The starting design is a 78-residue minibinder modelled against a DUF5063 domain-containing protein from Sphingomonadaceae.

Target sequence: MPPPNISAAQRFVDLVTKEKNPSIAMLARRLDELALSYHDTPPGDPDESDERPTHEDRVKYADIGSRFPDLGYYGSADPKGVPGEAIVGDAIDDIMDIANDLKEVLWRFDKFGPNDAHWYFRFLYQMHWGEHLRDLARYLYSRLRVEDEP

Starting design: MEIKLKPKLFSLPGDGYYYLVPRYIESIDSPLIIGEVYRIDPKKGPESKKRVYRFESPPTPDPDVVLDKAIEIVEANR

Predicted complex (target, then binder):
């Protein structure tokens, strides 16, 4: 049985790259599953190998865009930044960046095992996909709340 | 006007981790993207990042184009 973070990572990647009819509601659910799994992921310990997957296996912006044509740009801010300074978020970019980070985690899990993959999952969350996830989840909340109102 | 965009992380085999921070410069006459590339030491965490490259790119809605440029610059100079 794979660890919860690996299972959550695989489910997210499958939704955004393979699922025939991905929905915004399921996307939001997969983000919540990832966020919960982070809190349960041990610190791990990096493998000493310098091996990396190739860049040609990356999910492309245009491919994600075609699968989620109704998602777009949104306003955001850095809570630790200058008040009033806006950041423009891009839901397609968020999905692509999270998916590519998690694909590399999955590759490291297969190559080096769970201890390394746990470390890398947490490292990338802190450095990259965590911010994408939190901003995207907030945007999807706003989208889904409006769609559900009577 | 200057619009901050979200950062990208990438790494190269046998090398470190890099952080691309793009900014869009909105201008009627000459809009452009400024990309700043930082090297990161994963043992020291995100506060250790050091800027190592800076480049300009024509405006594009596709963040992969800007990321590919950053990767090319790092590859060319390692």
């Amino acid at each position: 049985m794979p660890p919860p973070n690996i299972s959550a990572a695989q489910r997210f990647v499958d939704l955004v790259t393979k699922e025939k009819n991905p929905s915004i509601a399921m996307l939001a659910r997969r983000l919540d599953e990832l966020a919960l799994s982070y809190h349960d992921t041990p610190p791990g310990d990096p493998d000493e190998s310098d091996e990396r997957p190739t860049h040609e296996d990356r999910v492309k912006y245009a491919d994600i865009g075609s699968r989620f044509p109704d998602l777009g740009y949104y306003g955001s801010a850095d809570p630790k930044g200058v008040p009033g300074e806006a950041i423009v978020g891009d839901a397609i970019d968020d999905i692509m960046d999270i998916a590519n980070d998690l694909k590399e985690v999955l590759w490291r899990f297969d190559k080096f095992g769970p201890n390394d993959a746990h470390w890398y999952f947490r490292f990338l969350y802190q450095m990259h996909w965590g911010e994408h996830l939190r901003d995207l989840a907030r945007y999807l909340y706003s989208r889904l709340r409006v769609e559900d109102e009577p | 006007m200057e619009i901050k965009l979200k950062p990208k992380l990438f790494s190269l085999p046998g090398d470190g981790y890099y952080y691309l921070v793009p900014r869009y410069i909105e201008s009627i006459d000459s809009p452009l993207i400024i990309g700043e590339v930082y090297r990161i030491d994963p043992k020291k965490g995100p506060e250790s990042k050091k800027r190592v490259y800076r480049f300009e790119s024509p405006p594009t809605p596709d963040p992969d184009v800007v990321l590919d440029k950053a990767i090319e610059i790092v590859e060319a100079n390692r």

The binder meets a largely helical surface with its strands, their connecting loops and the start of its helix. Its K6 and K8 form salt bridges with target aspartates, K6 with D94 and D135, and K8 with D93 and D97. The backbone of binder P7 hydrogen-bonds to target H128 and H132. Nearby, binder Y17, I40 and P42 cover a hydrophobic patch formed by target W119, Y120, F123 and M127.

All structures and binding outcomes here are predictions from modelled interfaces, not measurements. Each design is compared with the template, the best design so far, and every substitution is in the binder.

The first design carries K4Q, in the first strand, where the lysine only grazes target I87 and V88. Predicted affinity is essentially unchanged. Glutamine grazes the same residues, so the charge seems to matter little here.

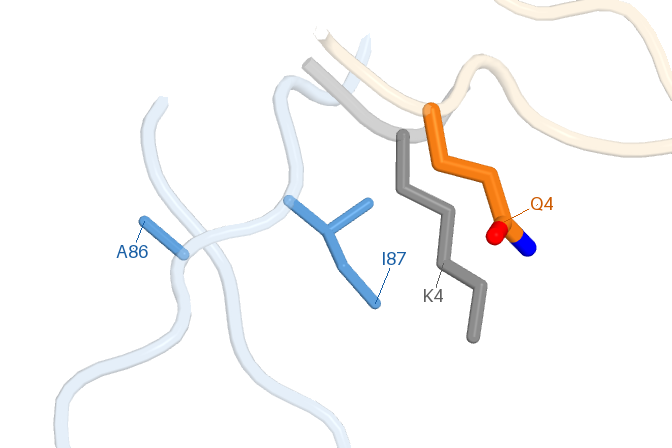
K4Q beside target A86 and I87, with the old side chain gray, the new one orange and target residues blue. Dashes in these pictures mark polar contacts in a single prediction; the text follows the consensus of the predictions, so the two can differ.

P61K replaces a loop proline that lightly brushes target Y61 and Y73. The design is about as good a predicted binder as the template. Lysine stays just as peripheral and finds no partner for its charge.

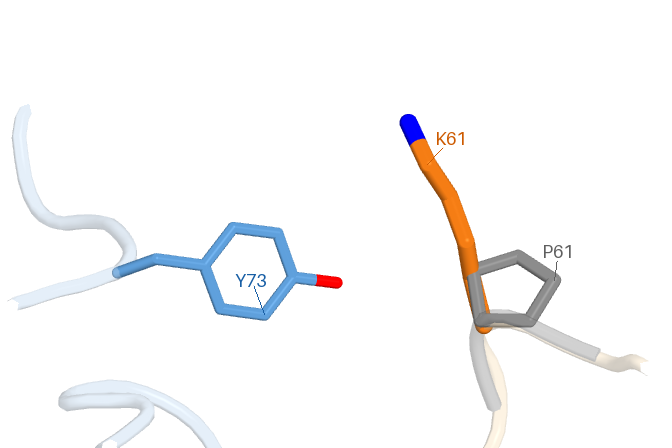
P61K beside target Y73.

K6D reverses the charge of the loop lysine that pairs with target D94 and D135, hydrogen-bonds to Y74 and rests against H132. Predicted affinity decreases. The model gives no reliable placement for this design, so its contacts cannot be read, but an aspartate would probably be repelled by the carboxylates that attract lysine.

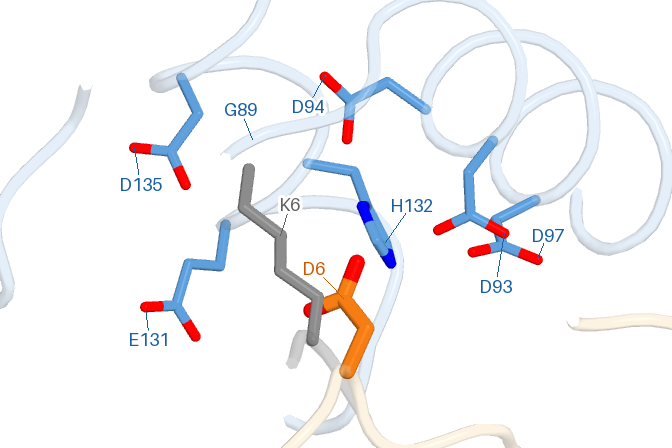
K6D among target D93, D94, D97, H132 and D135.

P7S alters the next loop residue, whose backbone hydrogen-bonds to target H128 and H132. Predicted affinity holds steady. Serine keeps these bonds, which suggests that they do not depend on the proline ring.

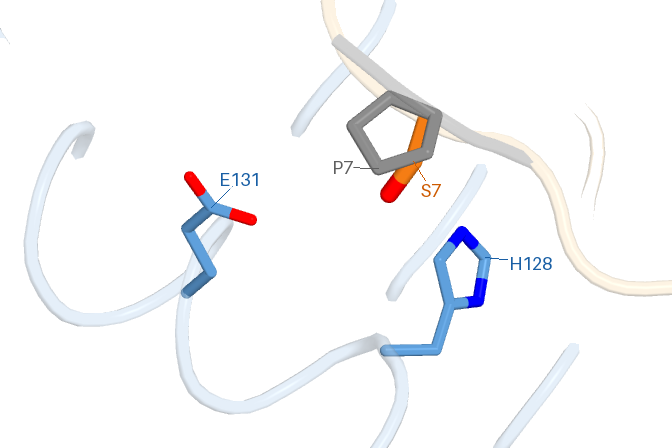
P7S beside target H128 and E131.

In the second strand, S11W puts a large aromatic side chain in place of a serine that hydrogen-bonds to target R52. There is no appreciable change in predicted affinity. Tryptophan spreads across target R52, P53, H55 and E104 and hydrogen-bonds to that loop, while binder K6 loses its bond to target Y74. The gains and losses may cancel.

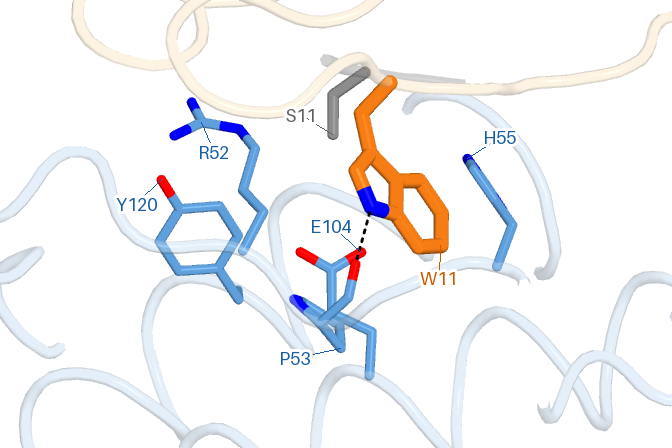
S11W with target R52, P53, H55, E104 and Y120.

L12I changes the neighboring leucine, which has only glancing contact with target R52. The result is a comparable predicted binder. Isoleucine makes no lasting contact with the target, but there was apparently little to lose.

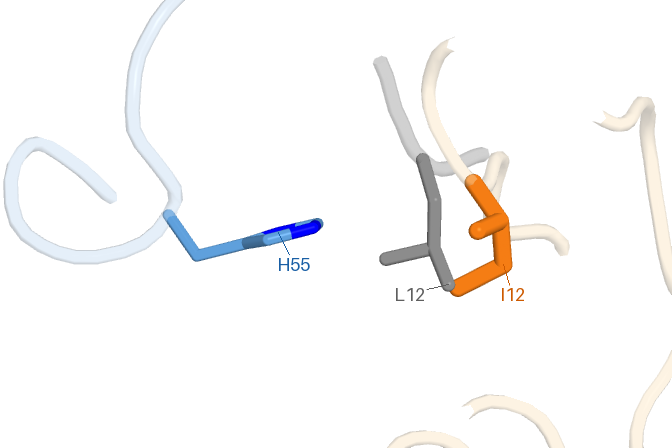
L12I near target H55.

Y18F removes the hydroxyl from a third-strand tyrosine that has no persistent contact with the target. Predicted affinity increases, and this design becomes the template. Phenylalanine also stays clear of the target, so the contacts do not explain the gain. An effect on the binder's own packing is one possibility.

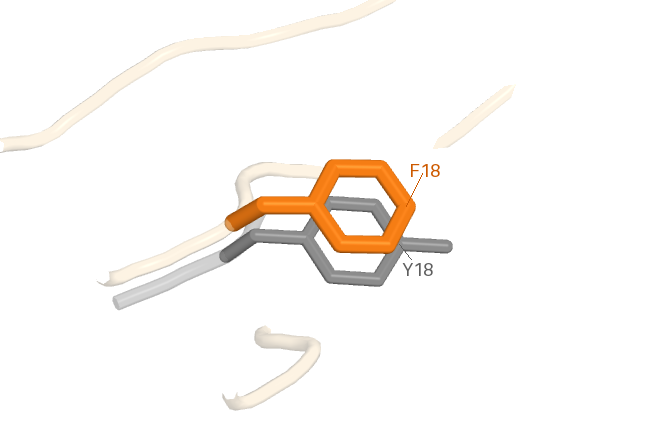
Y18F, with no target residue close enough to be drawn.

L9A shortens a second-strand leucine that lies against target L124 and H128. This design is a better predicted binder, and the template now carries Y18F/L9A. Alanine still touches H128. Binder S11 gains a hydrogen bond to target E104, and binder P13 and Y19 meet target T54 and H128 respectively, although K6 and K8 give up some contacts. The smaller side chain may let the strands settle more comfortably against the target.

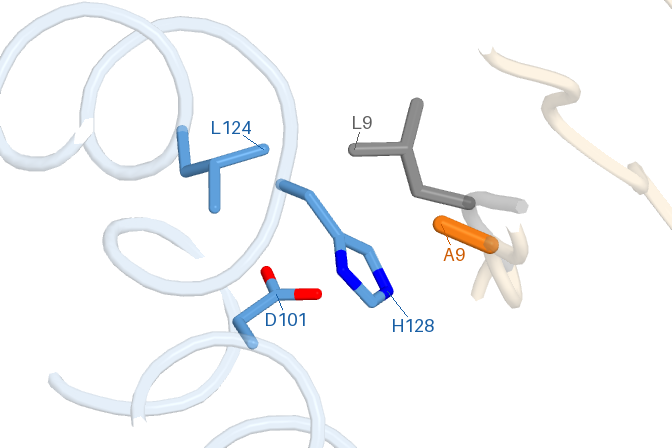
L9A with target D101, L124 and H128.

G16P replaces a third-strand glycine at the fringe of target R52. Predicted affinity decreases. Proline makes no stable target contact, and binder P13 leaves target T54. The likely cost lies in the backbone, since proline cannot adopt many of the conformations open to glycine.

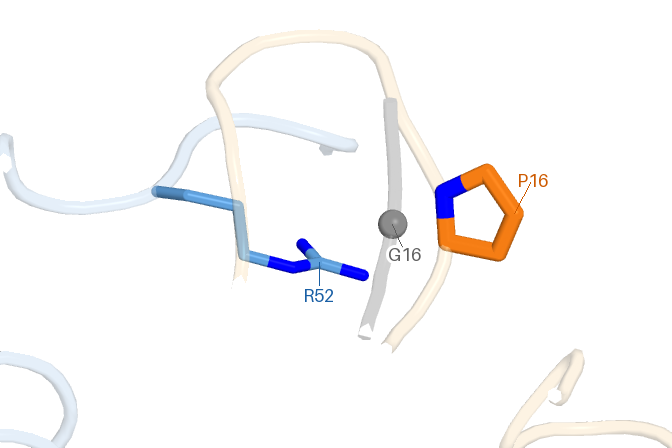
G16P near target R52.

P46L changes a binder loop proline that rests on target M127. Predicted affinity stays about level. Leucine only skims target Q126 and M127, and binder Y19 loses its hydrogen bond to the M127 backbone. Contacts gained elsewhere, such as binder K4 with target E85, may compensate.

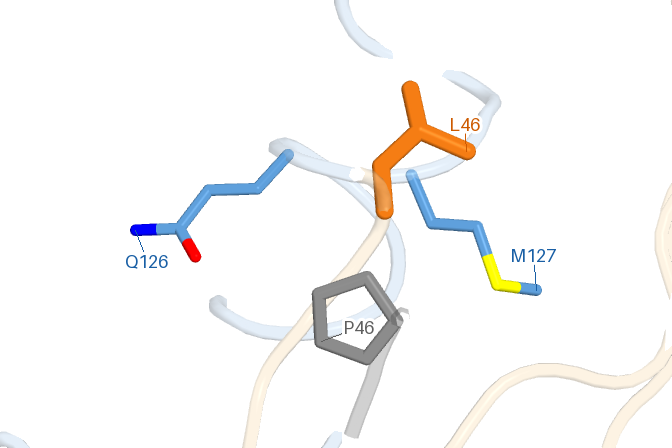
Binder substitution P46L beside target Q126 and M127.

A9E puts a longer, acidic side chain in place of the alanine touching target H128. The design is a far poorer predicted binder. Glutamate reaches target L124 and H128 but brings its charge close to D101, and the contacts that binder S11, P13 and Y19 gained with alanine disappear. Repulsion probably compounds the cost of restoring bulk.

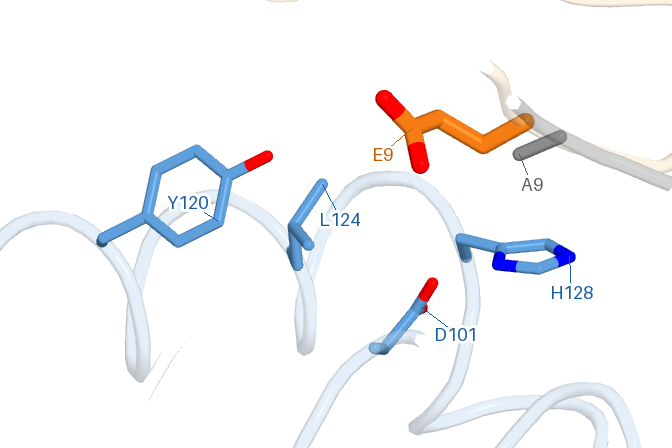
A9E with target D101, Y120, L124 and H128.

P61S returns to the binder proline at the margin of target Y61 and Y73. Predicted affinity is much the same. Serine, like lysine, hardly engages either ring, so this position appears tolerant.

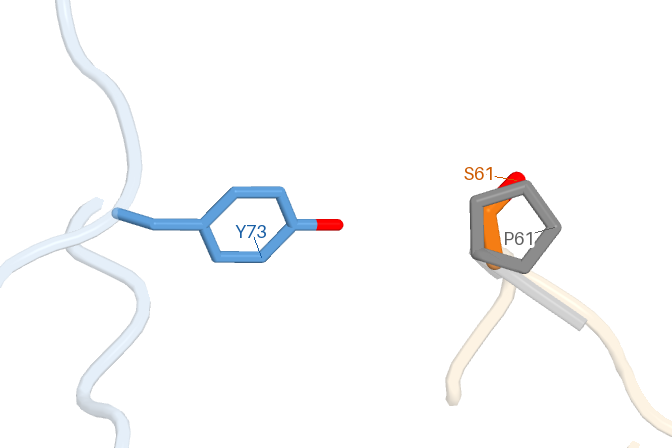
P61S beside target Y73.

I40T introduces a hydroxyl in the fourth strand, where the template's isoleucine lies against target F123. It gives a poorer predicted binder. Threonine touches both F123 and M127, but binder Y19 loses its hydrogen bond to the M127 backbone. A smaller, more polar side chain is probably a worse match for this hydrophobic surface.

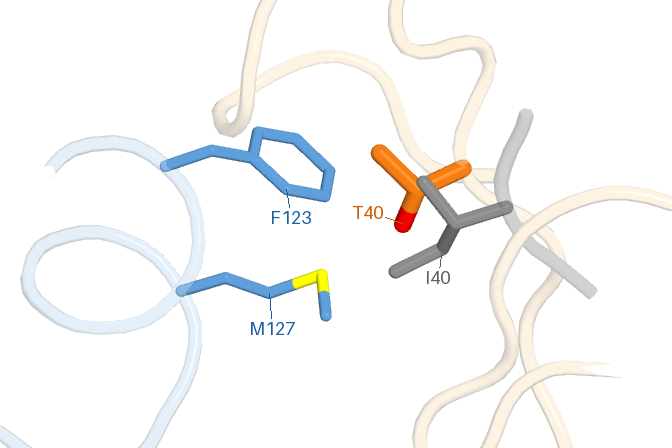
I40T against target F123 and M127.

K6E makes the loop position acidic again, replacing a lysine that pairs with target D94 and D135 and contacts E131 and H132. Predicted affinity decreases sharply. Glutamate hydrogen-bonds to target H132 and the backbone of D90, but the salt bridges are gone and its charge lies near D93, D94 and D97. Together with K6D, this suggests that the acidic cluster calls for a positive partner.

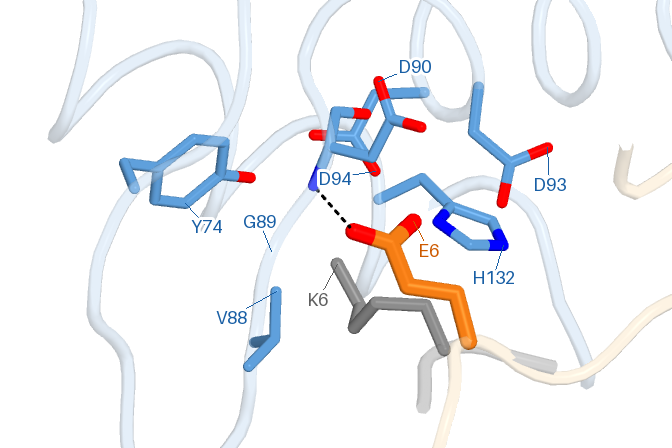
K6E among target Y74, G89, D90, D93, D94 and H132.

A9T substitutes a branched, polar residue for the alanine against target H128. Predicted affinity decreases. Threonine adds a hydrogen bond to H128, yet binder Y19 loses its contacts with that histidine and the M127 backbone. Even modest extra bulk seems to cost more than the new bond returns.

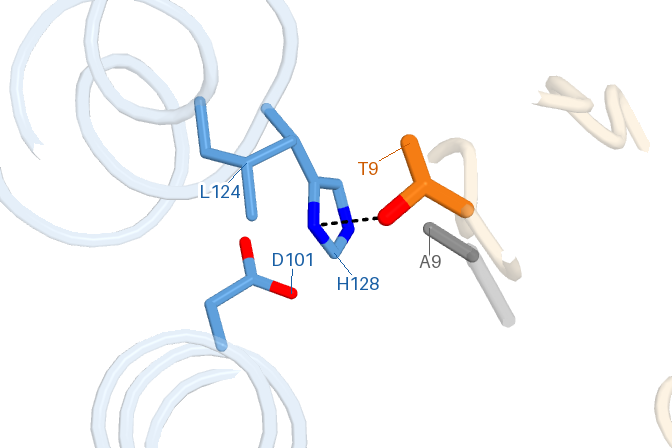
A9T with target D101, L124 and H128.

I3V trims a first-strand isoleucine that contacts target V88. The design and the template are similar predicted binders. Valine preserves the contact, so the extra carbon appears dispensable.

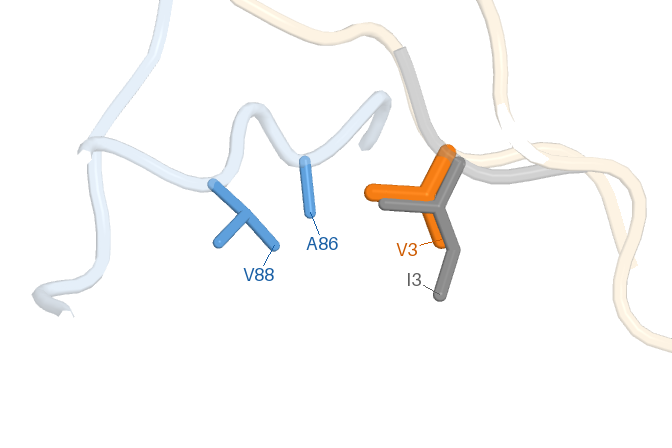
I3V beside target A86 and V88.

A9P places a proline in the second strand, where alanine meets target H128. The outcome is a much poorer predicted binder. The model cannot position it with confidence, leaving no contacts to interpret. Proline is bulkier than alanine and lacks a backbone NH, so it may both crowd the site and distort the strand.

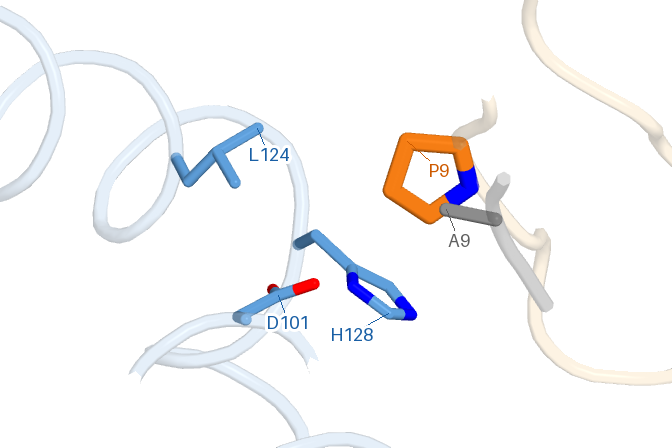
A9P with target D101, L124 and H128.

Y17D exchanges a third-strand tyrosine, which in the template lies against target F123 and L124, for a small acidic residue. Predicted affinity increases, and the substitution is kept. Aspartate forms a salt bridge with target R52 and hydrogen-bonds to Y120, while the backbone of binder A9 gains a hydrogen bond to target H128. These polar interactions seem to outweigh both the loss of the ring and the like charge of nearby target E104.

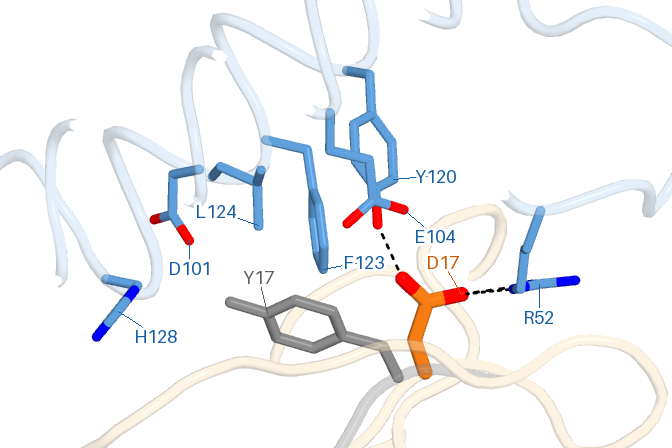
Y17D with target R52, E104, Y120, F123 and L124.

The best design overall carries L9A/Y17D/Y18F. It is a far better predicted binder than the starting design, and its interface is modelled with confidence.

Final sequence: MEIKLKPKAFSLPGDGDFYLVPRYIESIDSPLIIGEVYRIDPKKGPESKKRVYRFESPPTPDPDVVLDKAIEIVEANR

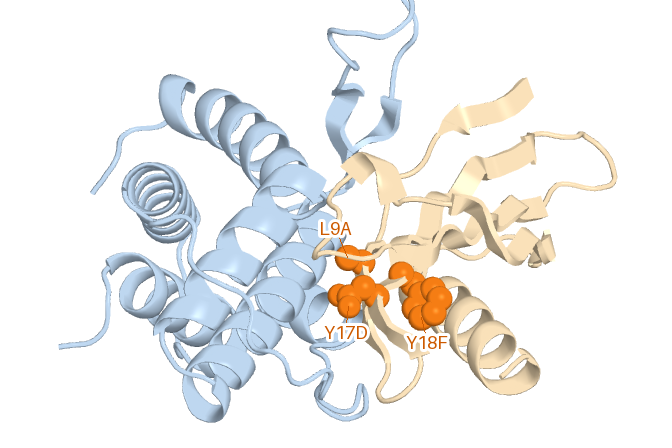
The final complex, with the target pale blue, the binder pale orange and the side chains that differ from the start as orange spheres.

Against this target, the predictions favor charges matched to their local surroundings. Binder position 6 is best served by a positive side chain facing target D94 and D135, and both acids tried there lower predicted affinity. Binder K8 pairs similarly with target D93 and D97, though it was never varied. At position 17, an aspartate that reaches target R52 and Y120 is preferred to tyrosine.

Around target H128, the predictions favor backbone hydrogen bonds from binder positions 7 and 9, with a small side chain at 9, where alanine outperforms leucine, threonine, glutamate and proline. Position 40, against target F123 and M127, prefers hydrophobic isoleucine to threonine, and binder Y19, P42 and P46 help cover the same patch. Phenylalanine is favored at 18 despite lying outside the interface, while positions 3, 4, 7, 11, 12, 46 and 61 tolerate the substitutions tried. The features to avoid are negative charge at 6 or 9, added bulk at 9, a polar replacement at 40, and proline at 9 or 16.